Scientist: What surface does the binder cover?

Colleague: A helical patch, mixing charged and hydrophobic side chains, on a hemerythrin-like domain-containing protein from Azospirillum. Every structure, gain, loss and neutral result here is a computational estimate, not a measurement.

Scientist: The binder is a nanobody, and both chains are numbered sequentially.

Target: MQAISQTGRLINEDHDRTAALLNRLETHLEQAEARGIPALDEEVRALVADLNTELESELTTHFDFEERVLFPLIADSGGHEMVQHLFNEHEVMRPIGRRLQRYCALALRDGFDEDSYGAFVHFGWDILDRLERHLQIEETAFLLAVEALMLNNPDLDAKIAAGYRAS

Starting nanobody: QVQLQESGGGLVQAGGSLRLSCAASGTIFENNPMGWYRQAPGKEREFVATIYLRGHPLYADSVKGRFTISRDNAKNTVYLQMNSLKPEDTAVYYCAVDDYASDDLYYWGQGTQVTVSS

Modelled complex:
Amino acid sequence: MQAISQTGRLINEDHDRTAALLNRLETHLEQAEARGIPALDEEVRALVADLNTELESELTTHFDFEERVLFPLIADSGGHEMVQHLFNEHEVMRPIGRRLQRYCALALRDGFDEDSYGAFVHFGWDILDRLERHLQIEETAFLLAVEALMLNNPDLDAKIAAGYRAS
Amino acid sequence: QVQLQESGGGLVQAGGSLRLSCAASGTIFENNPMGWYRQAPGKEREFVATIYLRGHPLYADSVKGRFTISRDNAKNTVYLQMNSLKPEDTAVYYCAVDDYASDDLYYWGQGTQVTVSS
Repeated sequence: MQAISQTGRLINEDHDRTAALLNRLETHLEQAEARGIPALDEEVRALVADLNTELESELTTHFDFEERVLFPLIADSGGHEMVQHLFNEHEVMRPIGRRLQRYCALALRDGFDEDSYGAFVHFGWDILDRLERHLQIEETAFLLAVEALMLNNPDLDAKIAAGYRAS
Repeated sequence: QVQLQESGGGLVQAGGSLRLSCAASGTIFENNPMGWYRQAPGKEREFVATIYLRGHPLYADSVKGRFTISRDNAKNTVYLQMNSLKPEDTAVYYCAVDDYASDDLYYWGQGTQVTVSS
């Protein structure tokens, strides 16, 4: 959905950026069986570097902000079950995303070999499927709850949006 | 709770086919990739195939083109269709779900024996 609150728009922007990166990853992974182990040309290096950066941001900055700031607000508004589910998904995704991030960092340094590319493909598919499902929940039920709260509380919206940008 | 029950193993001549099934219970099946591994006597367990939540398969090189993994989420069941079987495919086949909290911990089935004779 397209949010109109300040906070909702920032969430939309982050999800759009993450979704675009996930589409690039999926395209790469779908071609991996035919391609074999890739050299780190400009395109592959850019993908791997963007994954390394975005996984760091997502697993630390974005998950932590949601858990510290947004989830308590939504829980207090009657969304306890939803935010508990989202929190549990964060806990599963953190170690998987960390493994993928480490293989991205190794590839940027040393390139891929058979073992490291196999791990990249495996953790790549796993995190892709999980994060895409996670974002779908966040763009639907979660964002609706955030939007309802922020549109009814414009001073809170401005405060939360400022904290979101600073995080 | 997670329970994994393999079936469909047996004795088959080289060139033949078998279809393995893995029935699962609990919610872990719905939310995790499912895999098949195999272990021949005196060898380490080796990866055979994984199917991810959106249905994309991944295969070991040794089985590509001969084996097909699929999942039926309504039945909580994963299948491994094995065609053009070779004596080298003889092994105990295990259905597996990875525990992402630890790389050393998997939910495993009991295994089903596949024996391919010359």

Each variant modifies the best design so far, the incumbent. True or false: L58G, in CDR2, is predicted to loosen binding.

Colleague: True. Glycine removes the side chain and frees the backbone, but neither design docks convincingly, so contacts cannot explain the loss.

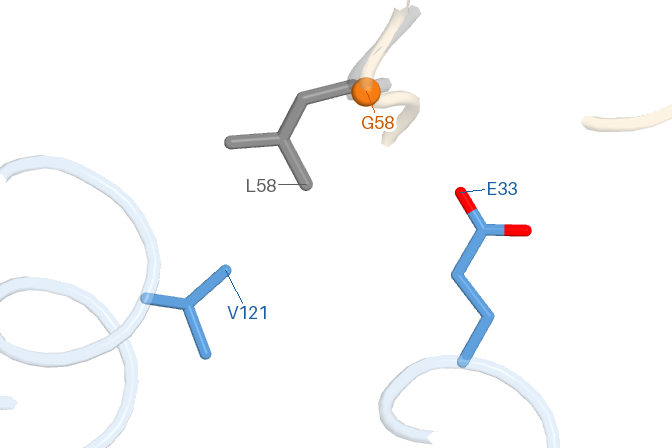
L58G near target Glu33 and Val121, with the old side chain gray, the new one orange and target residues blue. Throughout, dashed lines are the polar contacts of just the one model drawn; a bond that most other predictions lack is treated as absent in the text.

Scientist: Characterise the predicted outcome of Y52F and R54S in CDR2 with Y100K in CDR3.

Colleague: Essentially unchanged binding. A hydroxyl goes and a positive charge switches loops, yet the placement stays uncertain. The starting design remains.

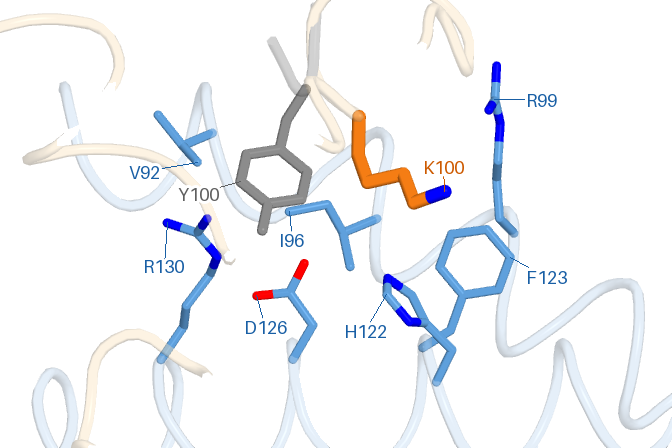
Y100K with target residues including Ile96, Phe123 and Asp126.

Scientist: With N31Q in CDR1, plus D98Q and D103T in CDR3, is modelled binding tightened or loosened?

Colleague: Seemingly neither. Lengthening an amide and removing two negative charges yields no reliable docking, so none is kept.

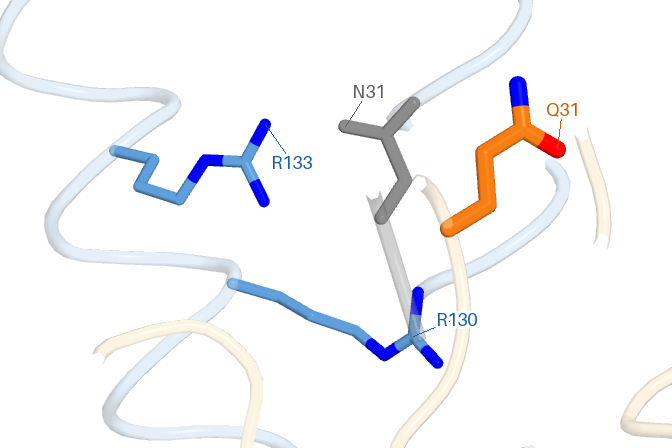
N31Q near target Arg130 and Arg133.

Scientist: Do P57T, L58T and D98I together impair binding?

Colleague: Yes, in the prediction. CDR2 gains hydroxyls and CDR3 trades an acid for a hydrocarbon, but there is no trustworthy interface to show which matters.

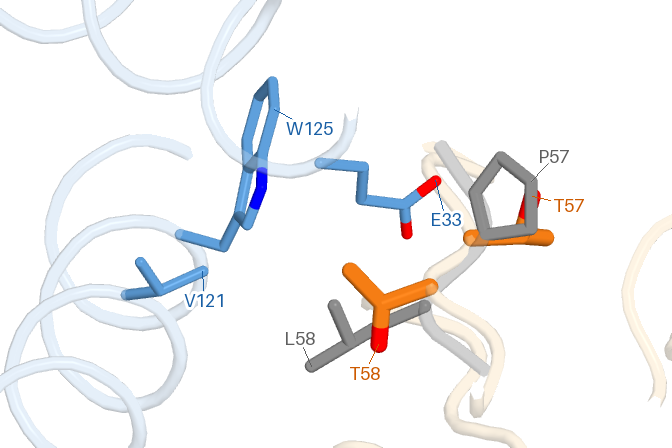
L58T and P57T near target Glu33, Val121 and Trp125.

Scientist: Tell me what R54K does to affinity.

Colleague: It lowers predicted affinity. Lysine keeps the charge but lacks arginine's broad hydrogen-bonding group. With docking still unresolved, that is only a possible reason.

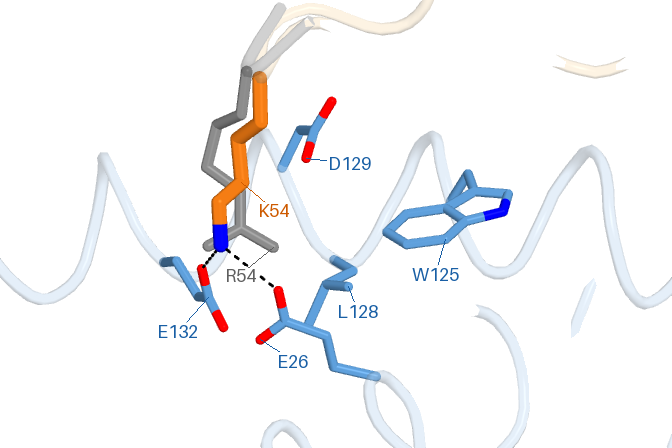
R54K with target residues including Glu26, Asp129 and Glu132.

Scientist: True or false: L58T alone is predicted to loosen binding.

Colleague: False; predicted binding is far tighter, and this becomes the incumbent. A credible pose emerges, with Thr58 grazing target Glu33 and Trp125. Such light contact hardly explains the gain, though a small polar residue may suit this spot. Earlier, P57T, D98I or both apparently masked the benefit.

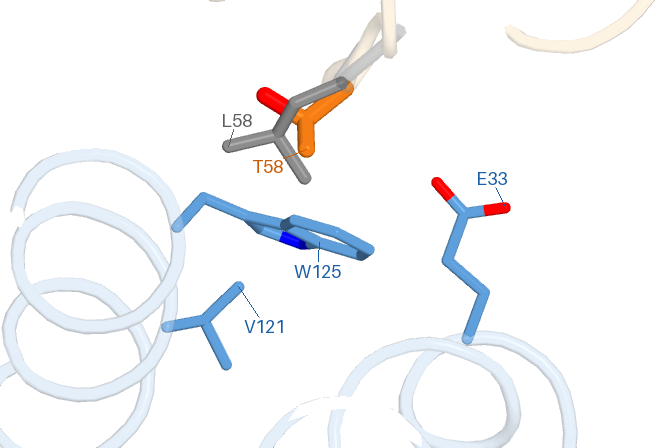
L58T near target Glu33, Val121 and Trp125.

Scientist: Characterise the predicted outcome of E30S, P57T and Y106L, one in each CDR.

Colleague: Roughly unchanged binding. Ser30 newly brushes target Arg133, Thr57 skims target Glu33 as proline did, and position 106 stays off the interface. The binder's Asp103 loses its salt bridge to target Arg102. The incumbent stands.

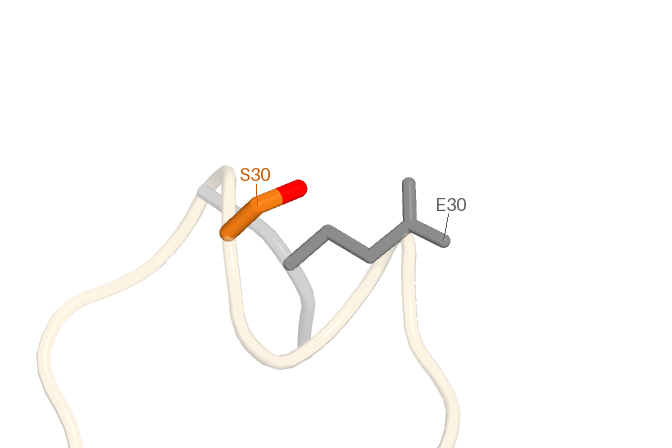
E30S, with no target residue close enough to draw.

Scientist: With T50R, R54K and D103Y, is modelled binding tightened or loosened?

Colleague: Greatly loosened, with no dependable pose. In the incumbent, Arg54 forms salt bridges with target Glu26, Asp129 and Glu132, and Asp103 with target Arg99 and Arg102. Both charge pairings are altered, while a long arginine replaces Thr50, which just reaches target His122. Any could contribute.

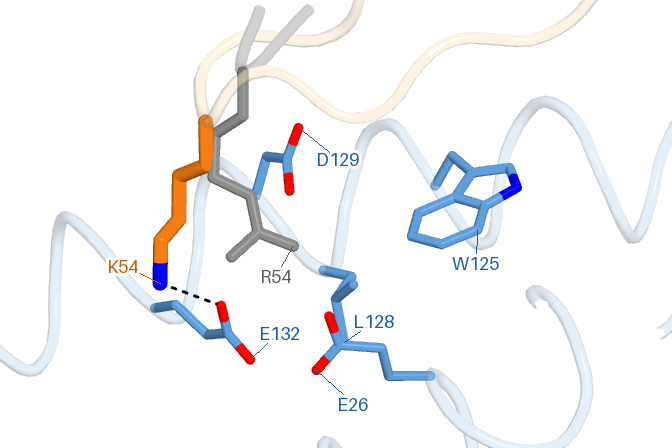
R54K with target residues including Glu26, Asp129 and Glu132.

Scientist: Do E30R, R54S and H56K impair binding?

Colleague: Yes, severely in the model, and docking becomes uncertain. The binder's Glu30 had no stable contact, but serine cannot replace Arg54's salt bridges, and lysine lacks the ring that His56 rests against target Trp125. Adding positive charge elsewhere does not appear to compensate.

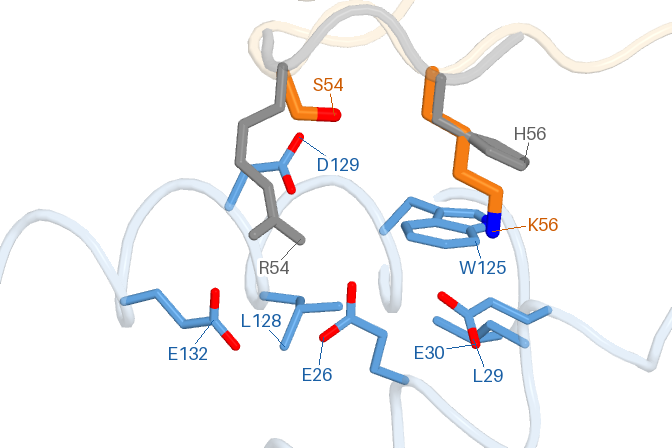
R54S and H56K laid onto the earlier pose, near target Glu26, Trp125, Asp129 and Glu132.

Scientist: Tell me what H56F, D98Y and Y100W do to affinity.

Colleague: They sharply lower predicted affinity, leaving no clear pose. His56 lay against target Trp125, Asp98 paired with target Arg99, and Tyr100 nestled against target Val92, Pro95 and Ile96. Larger rings may fit poorly, or the lost charge may matter; these effects are not separated.

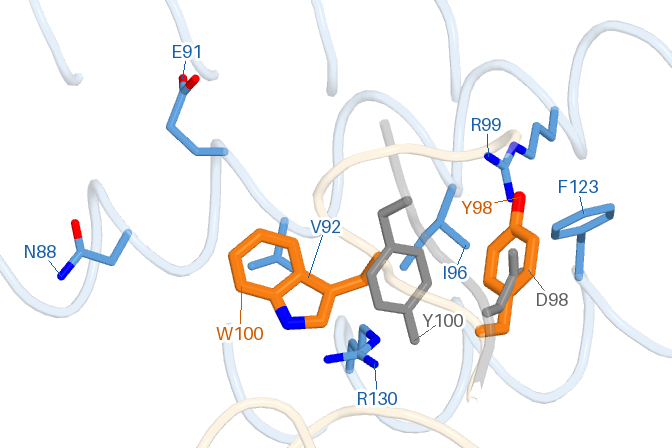
Y100W and D98Y laid onto the earlier pose, near target Val92, Ile96, Arg99 and Phe123.

Scientist: True or false: P33R in CDR1, with L53M and R54P, is predicted to loosen binding.

Colleague: True, by a wide margin, and the pose dissolves. Pro33 sat against target Asp126, Leu53 against target Arg130 and Arg133, and the backbone at both 53 and 54 hydrogen-bonded to target Asp129. Proline at 54 lacks both the charge and a backbone NH, a plausible but unisolated cause.

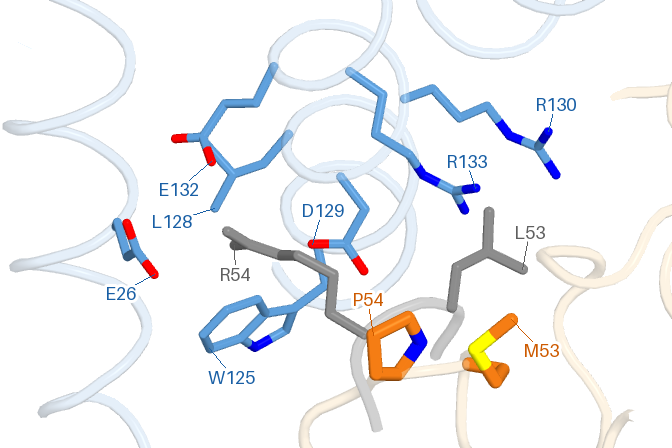
R54P and L53M laid onto the earlier pose, near target Glu26, Asp129, Arg130 and Arg133.

Scientist: Characterise the predicted outcome of D103Y alone.

Colleague: Heavily impaired binding, with no settled docking. Neutral tyrosine cannot replace the salt bridges to target Arg99 and Arg102, suggesting this basic patch favors an acid. This mutation could by itself account for the earlier loss alongside T50R and R54K.

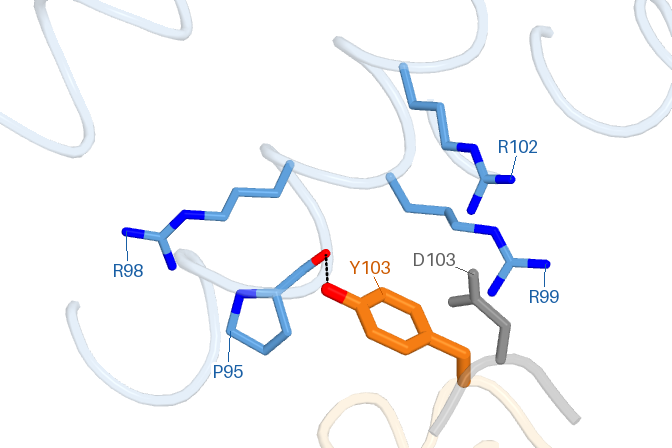
D103Y with target residues including Arg99 and Arg102.

Scientist: With N32E in CDR1, is modelled binding tightened or loosened?

Colleague: Much loosened. Asn32 hydrogen-bonds to target Arg130, whereas the glutamate variant finds no convincing position. An acid beside arginine sounds attractive, but the extra length or charge may disrupt the fit.

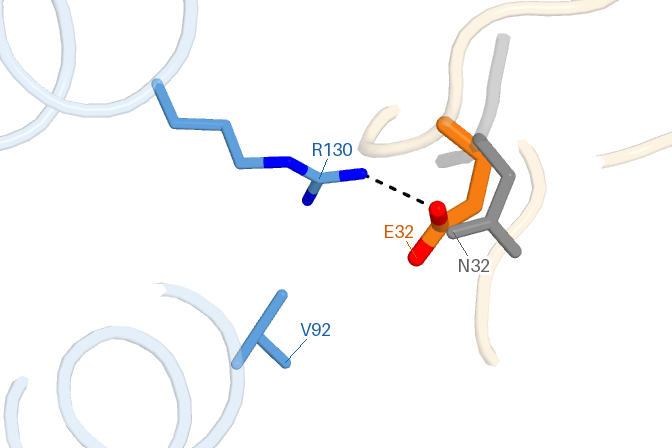
N32E near target Val92 and Arg130.

Scientist: Does N31D impair binding?

Colleague: Yes, predicted binding weakens. Asn31's backbone hydrogen-bonds to target Arg130; with aspartate the nanobody docks differently and that position makes no lasting contact. The size is nearly identical, so charge or altered hydrogen bonding is the likelier cause.

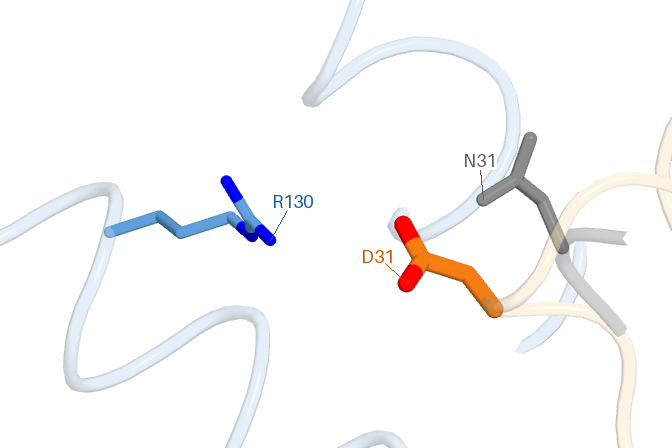
N31D near target Arg130, with the old binder laid onto the new pose.

Scientist: Tell me what T58I does to affinity.

Colleague: Predicted affinity drops steeply, and the pose is lost. Isoleucine branches like threonine but is larger and has no hydroxyl. Since leucine and glycine also dock unreliably, I infer that this spot beside target Glu33 and Trp125 favors a small polar side chain.

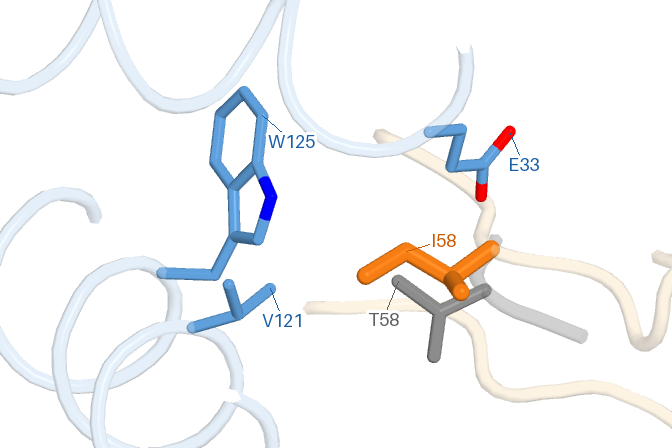
T58I near target Glu33, Val121 and Trp125.

Scientist: True or false: Y59T, in CDR2, is predicted to loosen binding.

Colleague: True, drastically, with no reliable docking. Tyr59 only grazes target Glu33, which does not explain so large a loss. Its ring may support the nanobody's own structure.

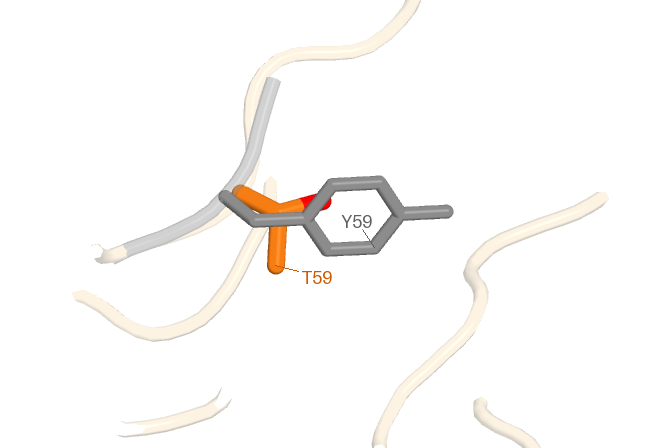
Y59T laid onto the earlier pose, with no target residue close enough to draw.

Scientist: Characterise the predicted outcome of F29V and E30S in CDR1 with P57T.

Colleague: Greatly improved binding; all three join L58T in the incumbent. Positions 29 and 30 hold no steady contact before or after, and 57 still skims target Glu33. Elsewhere, Leu53 now rests against target Asp129 and His56 hydrogen-bonds to target Trp125, while Tyr100 leaves target Val92. The loops may settle differently. E30S and P57T were neutral alongside Y106L, which points toward F29V without isolating it.

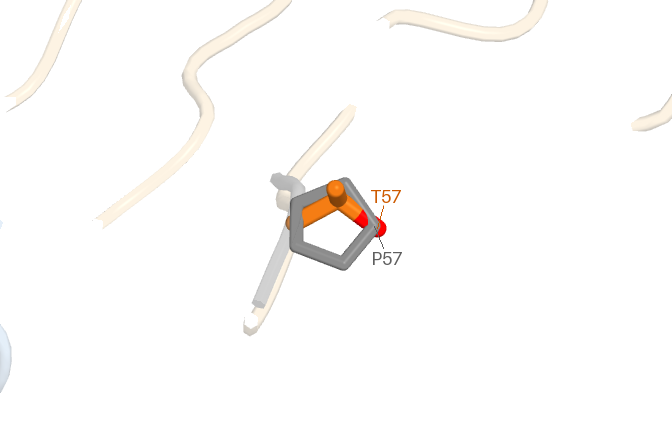
P57T, with no target residue close enough to draw.

Scientist: With D104Y in CDR3, is modelled binding tightened or loosened?

Colleague: Loosened, by the look of it. Asp104 only brushed target Arg99, while tyrosine lies against target Ala119 and His122. But His56 switches its hydrogen bond from target Trp125 to Asp129, Leu53 loses its packing against Asp129, and Arg54 its salt bridge to target Glu26. The new contact seems to come at CDR2's expense.

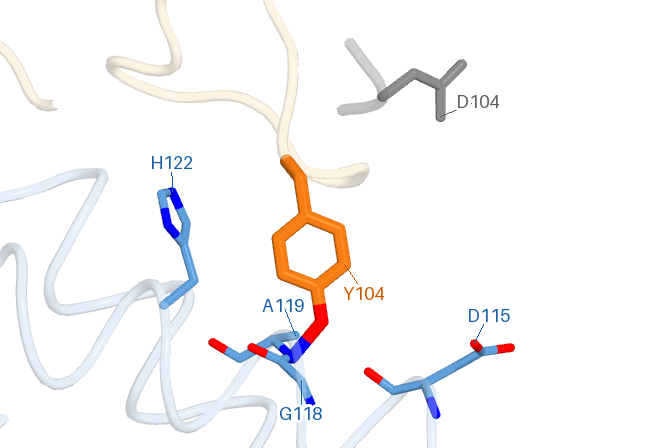
D104Y near target Asp115, Gly118, Ala119 and His122, with the old binder laid onto the new pose.

Scientist: Which design is best overall?

Colleague: The one carrying F29V, E30S, P57T and L58T. It is predicted to bind far better than the start, with moderate confidence in its interface.

Final nanobody: QVQLQESGGGLVQAGGSLRLSCAASGTIVSNNPMGWYRQAPGKEREFVATIYLRGHTTYADSVKGRFTISRDNAKNTVYLQMNSLKPEDTAVYYCAVDDYASDDLYYWGQGTQVTVSS

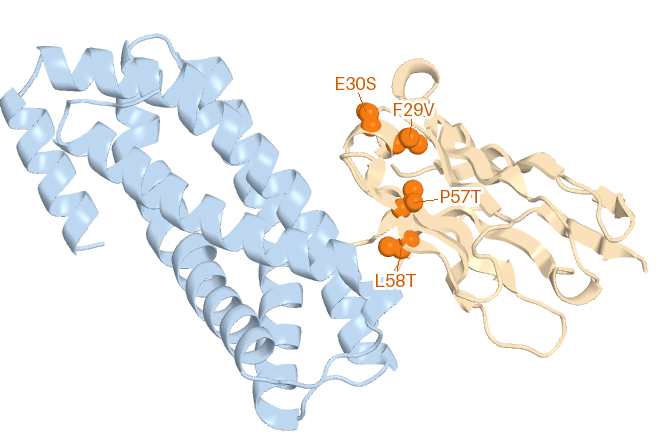
The final complex, with the target pale blue, the binder pale orange and side chains that differ from the start as orange spheres.

Scientist: What does this target want from a binder?

Colleague: The predictions favor arginine at 54, pairing with target Glu26 and Asp129, beside Leu53, with both backbones hydrogen-bonding to Asp129. They favor polar rings at 52 and 56 against target His122 and Trp125, and Tyr100 covering target Pro95, Ile96 and Phe123 while hydrogen-bonding to Asp126. Neutral asparagines at 31 and 32 engage target Arg130, Pro33 rests on target Asp126, and framework Lys64 pairs with target Glu33. Asp98 hydrogen-bonds to target His122, though it sits near the like-charged Asp126. Several of these preferences rest only on contacts or grouped mutations.

Around that core, the predictions favor threonine at 58, tyrosine at 59 and aspartate at 103, although Asp103's salt bridges are not among the final model's main contacts. They disfavor acids at 31 or 32, glycine or larger hydrophobic residues at 58, lysine at 54, and tyrosine at 103 or 104. The large predicted gains come from positions with little or no target contact, so the residues supporting the loops deserve attention too.